Fitting a nanobody to a Cellvibrio gamma-glutamylcyclotransferase family protein

This site poses a problem of mixed chemistry. Its helices and loops present tyrosine rings, acidic glutamates and a basic arginine, so a binder must cover oily surface while finding partners for charges of both signs. The target is a gamma-glutamylcyclotransferase family protein from Cellvibrio, and the binder is a nanobody. Nothing here is measured in a laboratory: every structure and every outcome is computed.

Target sequence: MITDLLFVYGTLRRDCPNGAHPQYLAGAEFITSAQVRGKLYRVSYYPALVLDDGGWVQGEIYRLHNEQQLARLDAYEECTYPASPEQEYQRCVINAQTANGETFKVWVYAWQRPLENLPLIASGDFLNP

Starting nanobody: DVQLVESGGGLVQPGGSLRLSCAYSGSFTRYMIIDWYRQAPGKERELVAGIVLSRRLKADSTNYADSVKGRFTISRDSAKNTVYLQMNSLKPEDTAVYYCNALVKNDPPQYNYWGQGTQVTVSS

Modelled complex:
Amino acid sequence: MITDLLFVYGTLRRDCPNGAHPQYLAGAEFITSAQVRGKLYRVSYYPALVLDDGGWVQGEIYRLHNEQQLARLDAYEECTYPASPEQEYQRCVINAQTANGETFKVWVYAWQRPLENLPLIASGDFLNP
Amino acid sequence: DVQLVESGGGLVQPGGSLRLSCAYSGSFTRYMIIDWYRQAPGKERELVAGIVLSRRLKADSTNYADSVKGRFTISRDSAKNTVYLQMNSLKPEDTAVYYCNALVKNDPPQYNYWGQGTQVTVSS
């Protein structure tokens, strides 16, 4: 793996009601809260991160145990690596940063479909929109 | 709702093979994930293998626990609404109750459908 760190910002966050964290990130080590450059949009019950220099998106960094955990997360996001054009998300590597300015090289599932007027989550925080 | 029925368990000698079936019913609007889990006596339930049943992607996406990679194969027969777990080169450590699980990605999502389980026993 290029990194064993994953940044999550939506239904995989620990406190997301009716989310997927217990099934897909159980056993992963919580590293820190963090943020990435981008904008957050509402698709339905789940958000879309669009990588962009004009905003900040709040999330959490976890250390994955192994390749199987990453492959299961790909299944949850209906992703392949490398991405194919029909996928909603692509898994890619970006920099995340903490309030203290520390940076981390992390995997993230970023939206790769047209936005089609999806509503912006102005706060950048899926759990506090 | 999705319903899951496992079958195909039994007693087998070390080095033998079994094929488990997970028959599923119900519908999904986006995709469904079928996972096989197992639980040995006194142990936590652990993930064995998973497969994505997608309406959008053509190829099945599969994943395996390291302990079974190369020995177990997950597959599906869409005509029969069934997911299979082909288990080869079985070891005593594979003895467990095997469960299939579904995550249904509807709007809203529907998580954690479980079958009743099927016993696999590997002993000489």

Numbering runs sequentially along each chain, not by an antibody scheme. Every swap is in the binder, and each mutant is built on and compared with the running best, initially the starting nanobody.

In S54T+N112D, Ser54 of CDR2 starts out hydrogen-bonded to target Glu78, while Asn112 of CDR3 only grazes target Gln23. True or false: this mutant is predicted to outperform the running best?

Result: False, it is expected to underperform badly, and no reliable complex emerges. A branched side chain at 54 or a new negative charge at 112 could be responsible, but the two are not separated.

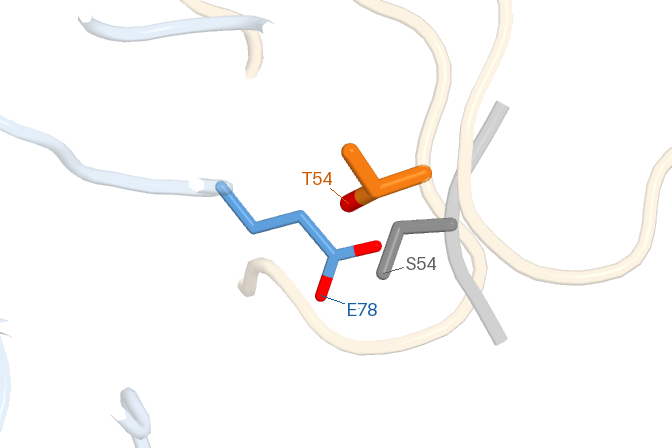
S54T beside target Glu78, with the old side chain in gray, the new one in orange and the target in blue. Throughout, dashed lines are the polar contacts of just the one model drawn; the text follows the consensus of the predictions, so the two can differ.

Y31K replaces a CDR1 tyrosine that lies against target Glu78 and hydrogen-bonds to the backbone of target Tyr76. Does it bring about stronger predicted binding?

Result: No, modelled binding weakens greatly, and the binder's placement becomes uncertain. Lysine looks like a natural partner for glutamate, but a nearby opposite charge is apparently not enough.

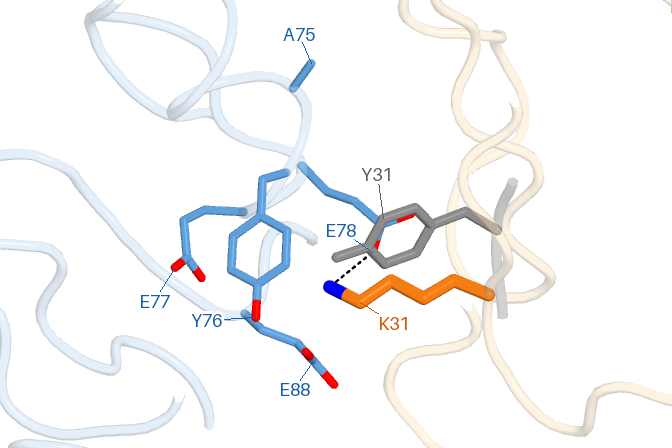
Y31K with target Ala75, Tyr76, Glu77, Glu78 and Glu88.

P108T changes a CDR3 proline that just brushes target Tyr45. For predicted binding, is it an upgrade or a downgrade?

Result: An upgrade, and P108T joins the running best. Threonine meets Tyr45 just as lightly, so the contacts do not explain the gain. Removing proline's ring may let the loop settle more comfortably.

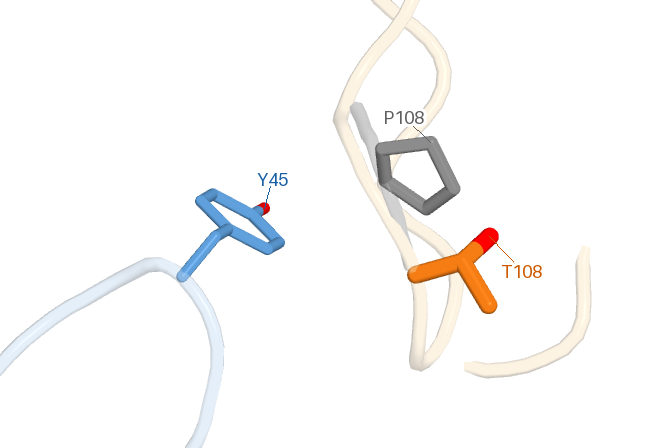
P108T near target Tyr45.

Y31S+P109G replaces Tyr31, which rests against target Tyr76 and Glu78 and bonds to the Tyr76 backbone, along with Pro109, now only lightly touching target Tyr45. How would modelled binding shift?

Result: It would probably strengthen, and both swaps are kept. Ser31 hydrogen-bonds to Glu78, and binder Lys105 gains a salt bridge to the same glutamate, although Ile33, Ser54 and Arg56 of the binder lose some packing. Gly109 stays marginal. A small residue at 31 may make room for polar partners around Glu78, but the credit belongs to the pair.

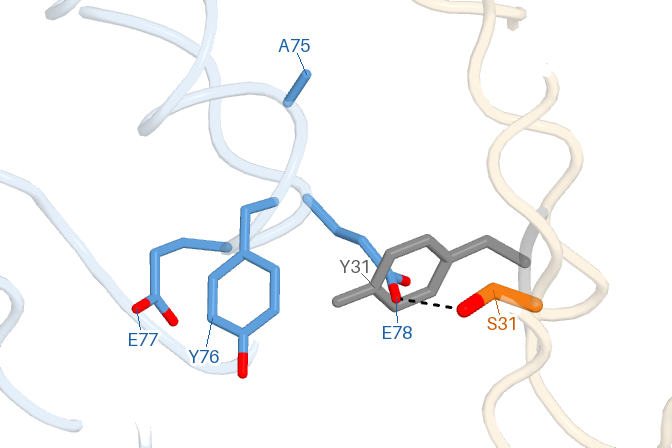
Y31S with target Ala75, Tyr76, Glu77 and Glu78.

S31I+R56Y+T108Y+Q110P touches all three CDRs. Ser31 hydrogen-bonds to target Glu78, and Arg56 forms a salt bridge with it while contacting target Glu88 and the Glu86 backbone. Thr108 skims target Tyr45, and Gln110 lies against target Tyr45 and Tyr76, hydrogen-bonding to the latter. Could these swaps give a tighter predicted hold?

Result: No, the expected hold is far looser, with no trustworthy arrangement of the chains. Isoleucine and proline cannot reproduce the side-chain hydrogen bonds they replace, but no single swap can be blamed.

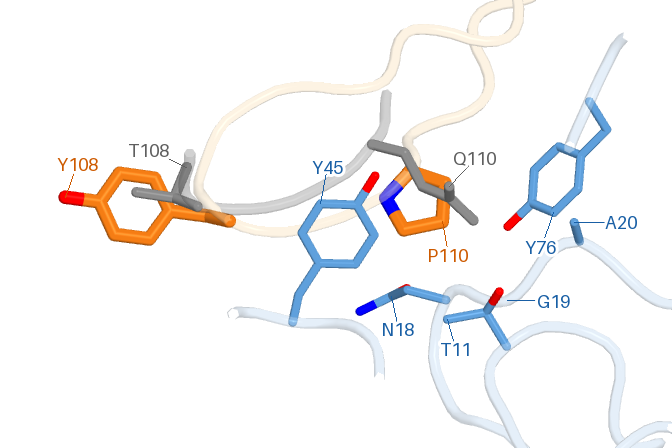
Q110P and T108Y with target Thr11, Asn18, Gly19, Ala20, Tyr45 and Tyr76.

Q110M changes only that glutamine, which contacts target Tyr45 and bonds to target Tyr76. Relative to the running best, is this a tighter or a looser binder in the model?

Result: Neither; predicted affinity is about level, and Gln110 stays. Methionine gives up the hydrogen bond but still meets both tyrosines and reaches target Thr11 and Gly19, while binder Arg56 loses its packing against target Glu88. Added nonpolar contact seems to offset the losses.

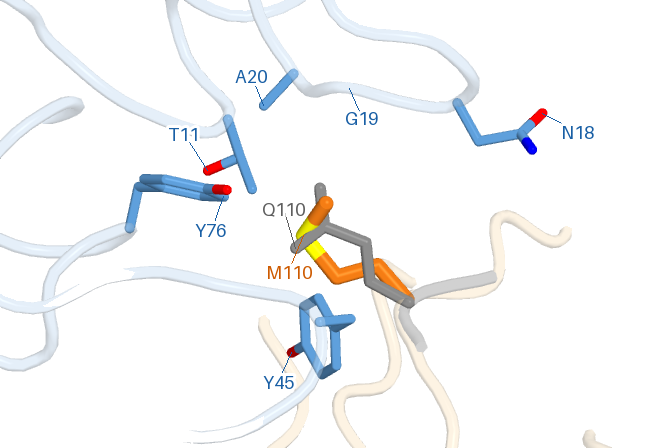
Q110M with target Thr11, Asn18, Gly19, Ala20, Tyr45 and Tyr76.

L103K replaces a CDR3 leucine nestled against target Tyr24 and Tyr76. True or false: the mutant is predicted to bind better than the running best?

Result: False, it is expected to fall far behind. The lysine leaves both rings for target Gln23 and sits near the like charge of target Arg72. The binder shifts, making some new contacts but losing the bond from its Ser31 to target Glu78. This spot probably needs an uncharged, oily side chain.

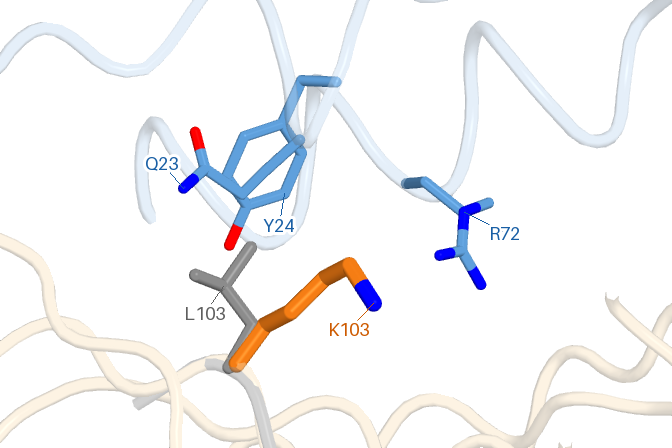
L103K with target Gln23, Tyr24 and Arg72, the earlier binder overlaid on the mutant.

K105Y changes the CDR3 lysine that lies along target Tyr76, bonds to its backbone and forms a salt bridge with target Glu78. Does stronger modelled binding follow?

Result: No, predicted binding drops sharply. Tyrosine preserves both kinds of contact with Tyr76, but the salt bridge goes, as does the contact of binder Leu57 with Glu78. The positive charge is probably what is missed.

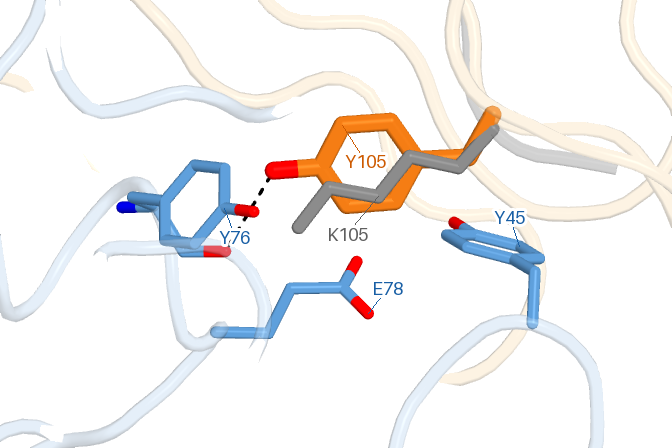
K105Y with target Tyr45, Tyr76 and Glu78.

S31K+S54R alters two serines beside target Glu78: Ser31 hydrogen-bonds to it, and Ser54 now only grazes it. Is the computed effect on binding an upgrade or a downgrade?

Result: A large downgrade. Lys31 does form a salt bridge with Glu78, but Arg54 finds no lasting partner. Despite gains elsewhere, binder Tyr37, Arg56 and Leu57 each lose contact with part of the target. Glu78 already pairs with binder Arg56 and Lys105, so more long, positive side chains may crowd it.

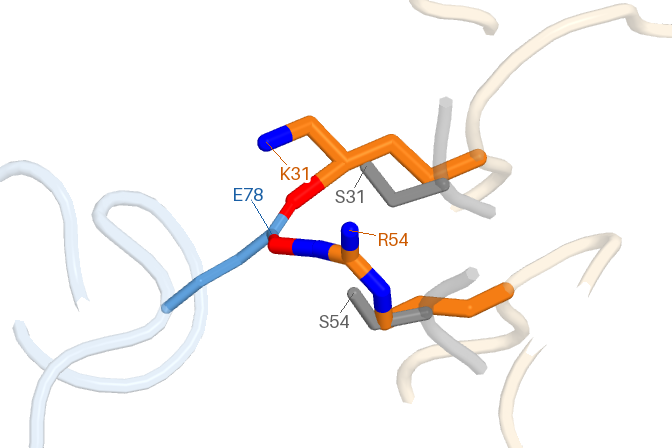
S31K and S54R around target Glu78.

I33N+N106T changes Ile33 of CDR1, in faint contact with target Tyr24, Ala75 and Tyr76, and Asn106 of CDR3, equally faint against target Tyr45. Which way would predicted binding move?

Result: It would probably not shift, and neither swap is kept. Asn33 hydrogen-bonds to the backbone of Ala75, while Thr106 remains peripheral. The new bond may only repay the cost of taking a polar group out of water.

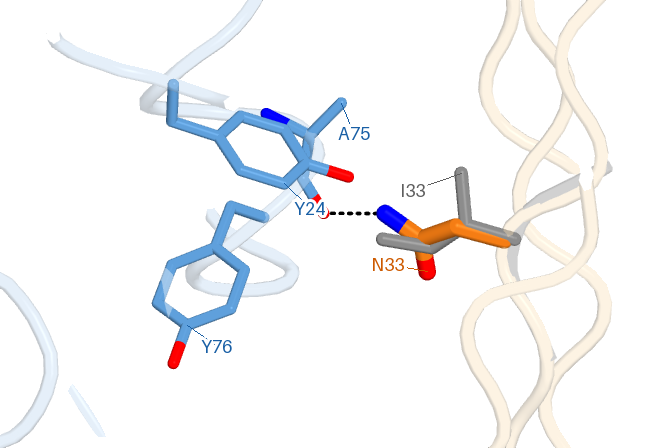
I33N with target Tyr24, Ala75 and Tyr76.

Q110L returns to the glutamine that rests on target Tyr45 and Tyr76 and bonds to the latter. Could leucine give a tighter hold in the model?

Result: No, the predicted hold stays similar, and the running best is unchanged. Leucine contacts both tyrosines and target Gly19, and binder Ile33 gains contact with Tyr76. As with methionine, covering the rings appears to make up for the hydrogen bond.

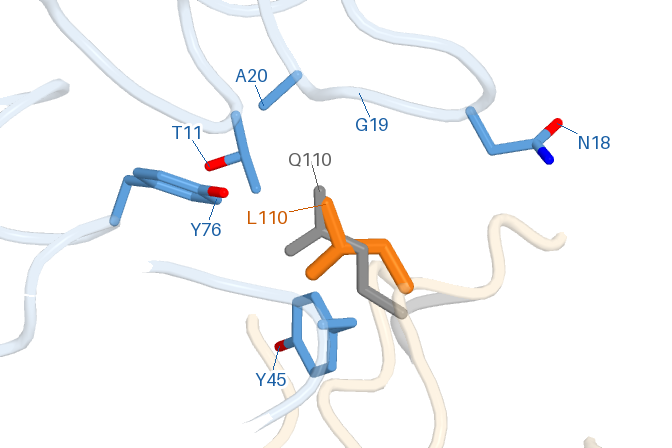
Q110L with target Thr11, Asn18, Gly19, Ala20, Tyr45 and Tyr76.

K105W puts tryptophan in place of the lysine linking target Tyr76 and Glu78. Is the mutant predicted to be a tighter or a looser binder?

Result: Far looser in the model, which yields no dependable complex. Like tyrosine, tryptophan cannot form the salt bridge, and its bulk may add to the difficulty.

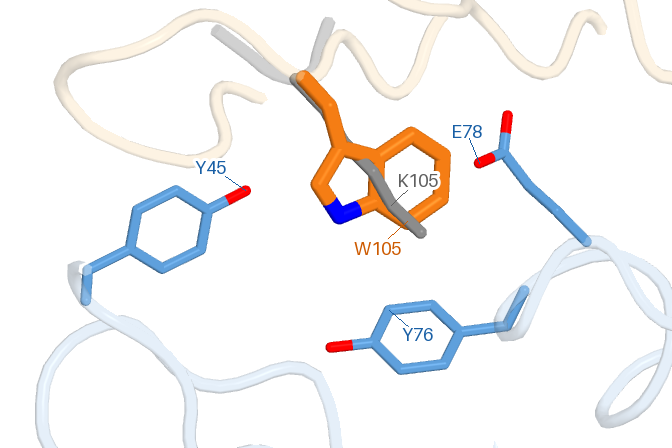
K105W with target Tyr45, Tyr76 and Glu78.

D35W replaces the CDR1 aspartate that forms a salt bridge with target Arg72. True or false: this mutant is expected to outperform the running best?

Result: True, predicted binding improves, and D35W is carried forward. Tryptophan hydrogen-bonds to target Tyr24 and lies against Tyr24, Arg72 and Ala75 on the target's helices. A broad ring with a hydrogen-bond donor seems to suit this surface better than a small charged group does.

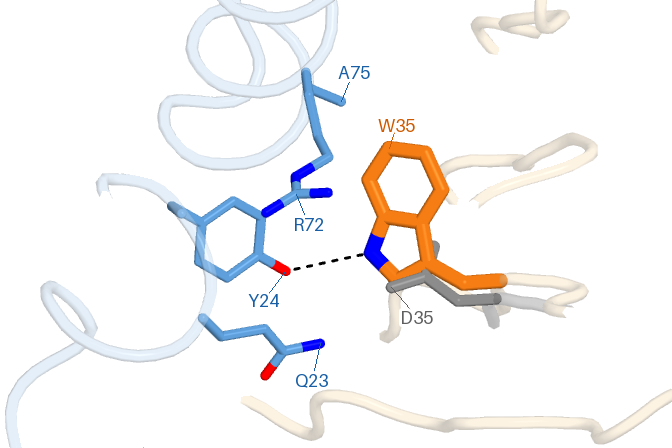
D35W with target Gln23, Tyr24, Arg72 and Ala75.

S31K+R56I changes Ser31, bonded to target Glu78, and Arg56, which now forms salt bridges with target Glu78 and Glu88 and bonds to the Glu86 backbone. Does it strengthen predicted binding?

Result: No, modelled binding is much weaker. Lys31 pairs with Glu78 and bonds to the backbone of target Ala75 and Tyr76, but binder Lys105 loses its salt bridge, and Ile56 scarcely reaches Glu78 or Glu86. Lys31 may displace an existing partner rather than add one, though the loss of Arg56 could matter as much.

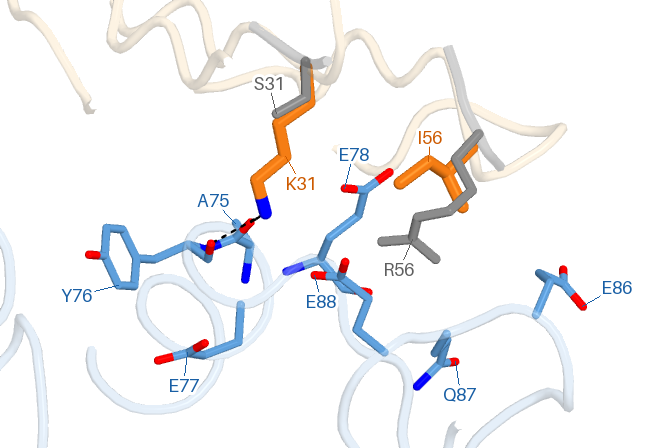
R56I and S31K with target Ala75, Tyr76, Glu77, Glu78, Glu86, Gln87 and Glu88.

Q110T puts threonine where glutamine contacts target Tyr45 and Tyr76. For modelled binding, is this an upgrade or a downgrade?

Result: A steep downgrade, with no convincing placement of the binder. Since glutamine, methionine and leucine all serve, threonine is probably too short, or branched too near the backbone, to span the rings.

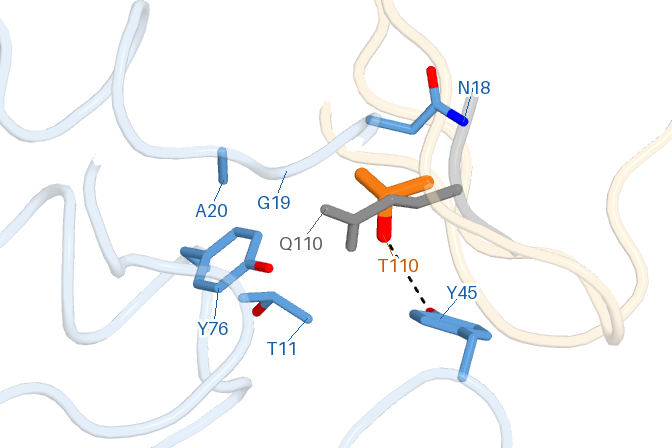
Q110T with target Thr11, Asn18, Gly19, Ala20, Tyr45 and Tyr76.

I33L+I34V+R56Y+K58G edits CDR1 and CDR2. Ile33 lightly touches target Tyr24, Ala75 and Tyr76, and Ile34 has no persistent target contact. Arg56 pairs with target Glu78 and Glu88 and bonds to the Glu86 backbone, while Lys58 grazes Glu86. How would predicted binding respond?

Result: It would probably strengthen, and all four swaps enter the running best. Leu33 settles against Tyr24 and Tyr76. Tyr56 lies along target Glu86, Gln87 and Glu88, bonding to Gln87 through backbone and also to Glu88. Val34 and Gly58 make no regular contact. Binder Ser54 regains its bond to Glu78 and Asp66 bonds to target Gln68, while Leu57 leaves Glu86 and Gln87. Better packing plausibly outweighs the lost salt bridges, but no swap is isolated, and R56Y also appeared in a mutant that fared poorly.

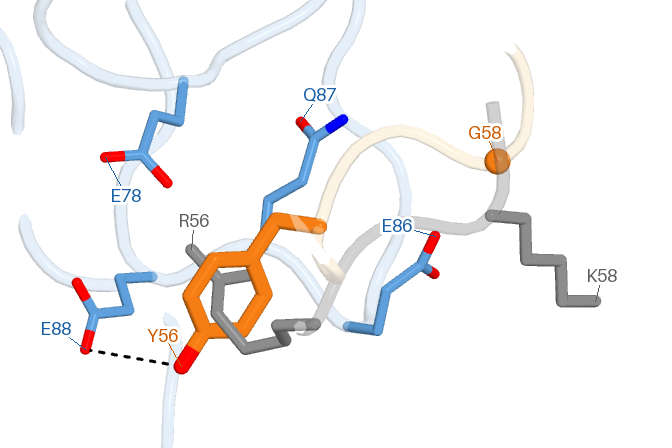
R56Y and K58G with target Glu78, Glu86, Gln87 and Glu88, the earlier binder overlaid on the mutant.

D107S changes a CDR3 aspartate that skirts target Ser44 and Tyr45. Could it tighten the predicted hold?

Result: No, the modelled hold is much the same, and Asp107 stays. Serine is just as peripheral, suggesting that the charge here matters little.

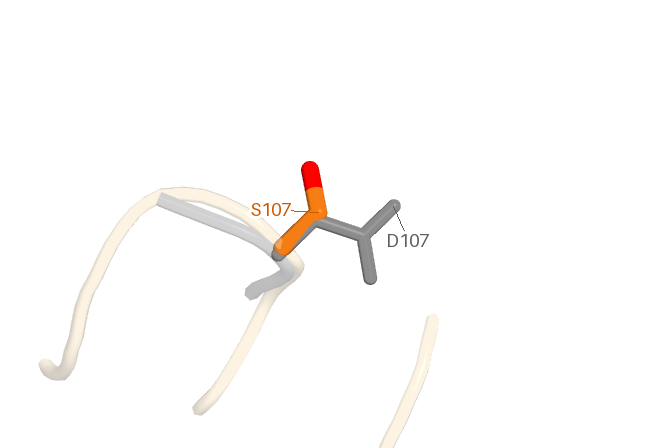
D107S, with no target residue close enough to be drawn.

W35M replaces the tryptophan that bonds to target Tyr24 and covers it along with target Arg72 and Ala75. Is the mutant a tighter or a looser binder by prediction?

Result: Much looser in the model, so Trp35 stays. Methionine contacts only target Gln23, and the binder shifts, its Ser31 parting from target Glu78 and its Leu33 from target Tyr76. Aspartate and tryptophan each make a polar link to the helices, which methionine lacks, so oiliness alone is probably insufficient.

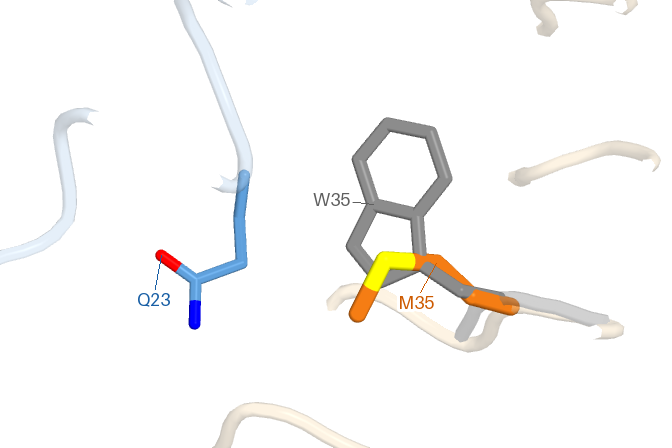
W35M with target Gln23, the earlier binder overlaid on the mutant.

The best design overall carries Y31S+I33L+I34V+D35W+R56Y+K58G+P108T+P109G. It is predicted to bind far better than the starting nanobody, and its interface is modelled with confidence.

Final nanobody: DVQLVESGGGLVQPGGSLRLSCAYSGSFTRSMLVWWYRQAPGKERELVAGIVLSRYLGADSTNYADSVKGRFTISRDSAKNTVYLQMNSLKPEDTAVYYCNALVKNDTGQYNYWGQGTQVTVSS

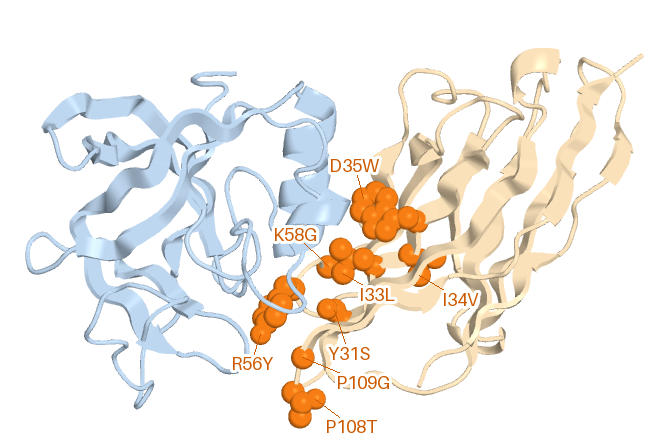
The whole final complex, with the target in pale blue, the binder in pale orange and the side chains that differ from the start as orange spheres.

On the target's helices, the predictions favor covering Tyr24, Arg72, Ala75 and Tyr76 with a ring that can donate a hydrogen bond at binder position 35 and leucine at 103, with Leu33 alongside. Binder Tyr37, Asn101 and Asn112 supply hydrogen bonds to target Gln23. Position 110 needs enough reach to meet target Tyr45 and Tyr76, whether from glutamine, methionine or leucine.

On the acidic loops, the predictions favor surrounding target Glu78 with a positive Lys105 and small hydroxyl side chains at binder positions 31 and 54. Binder Arg30 pairs with target Glu88, and position 56 can follow that loop with arginine or, among suitable neighbors, tyrosine. Replacing the binder's CDR3 prolines at 108 and 109 accompanies predicted gains, though both sit at the edge of the interface.

The predictions argue against lysine at binder position 31 or 103, aromatic rings at 105, threonine at 110 and methionine at 35. In these models, how a side chain fits among its neighbors appears to count for more than whether it adds a salt bridge.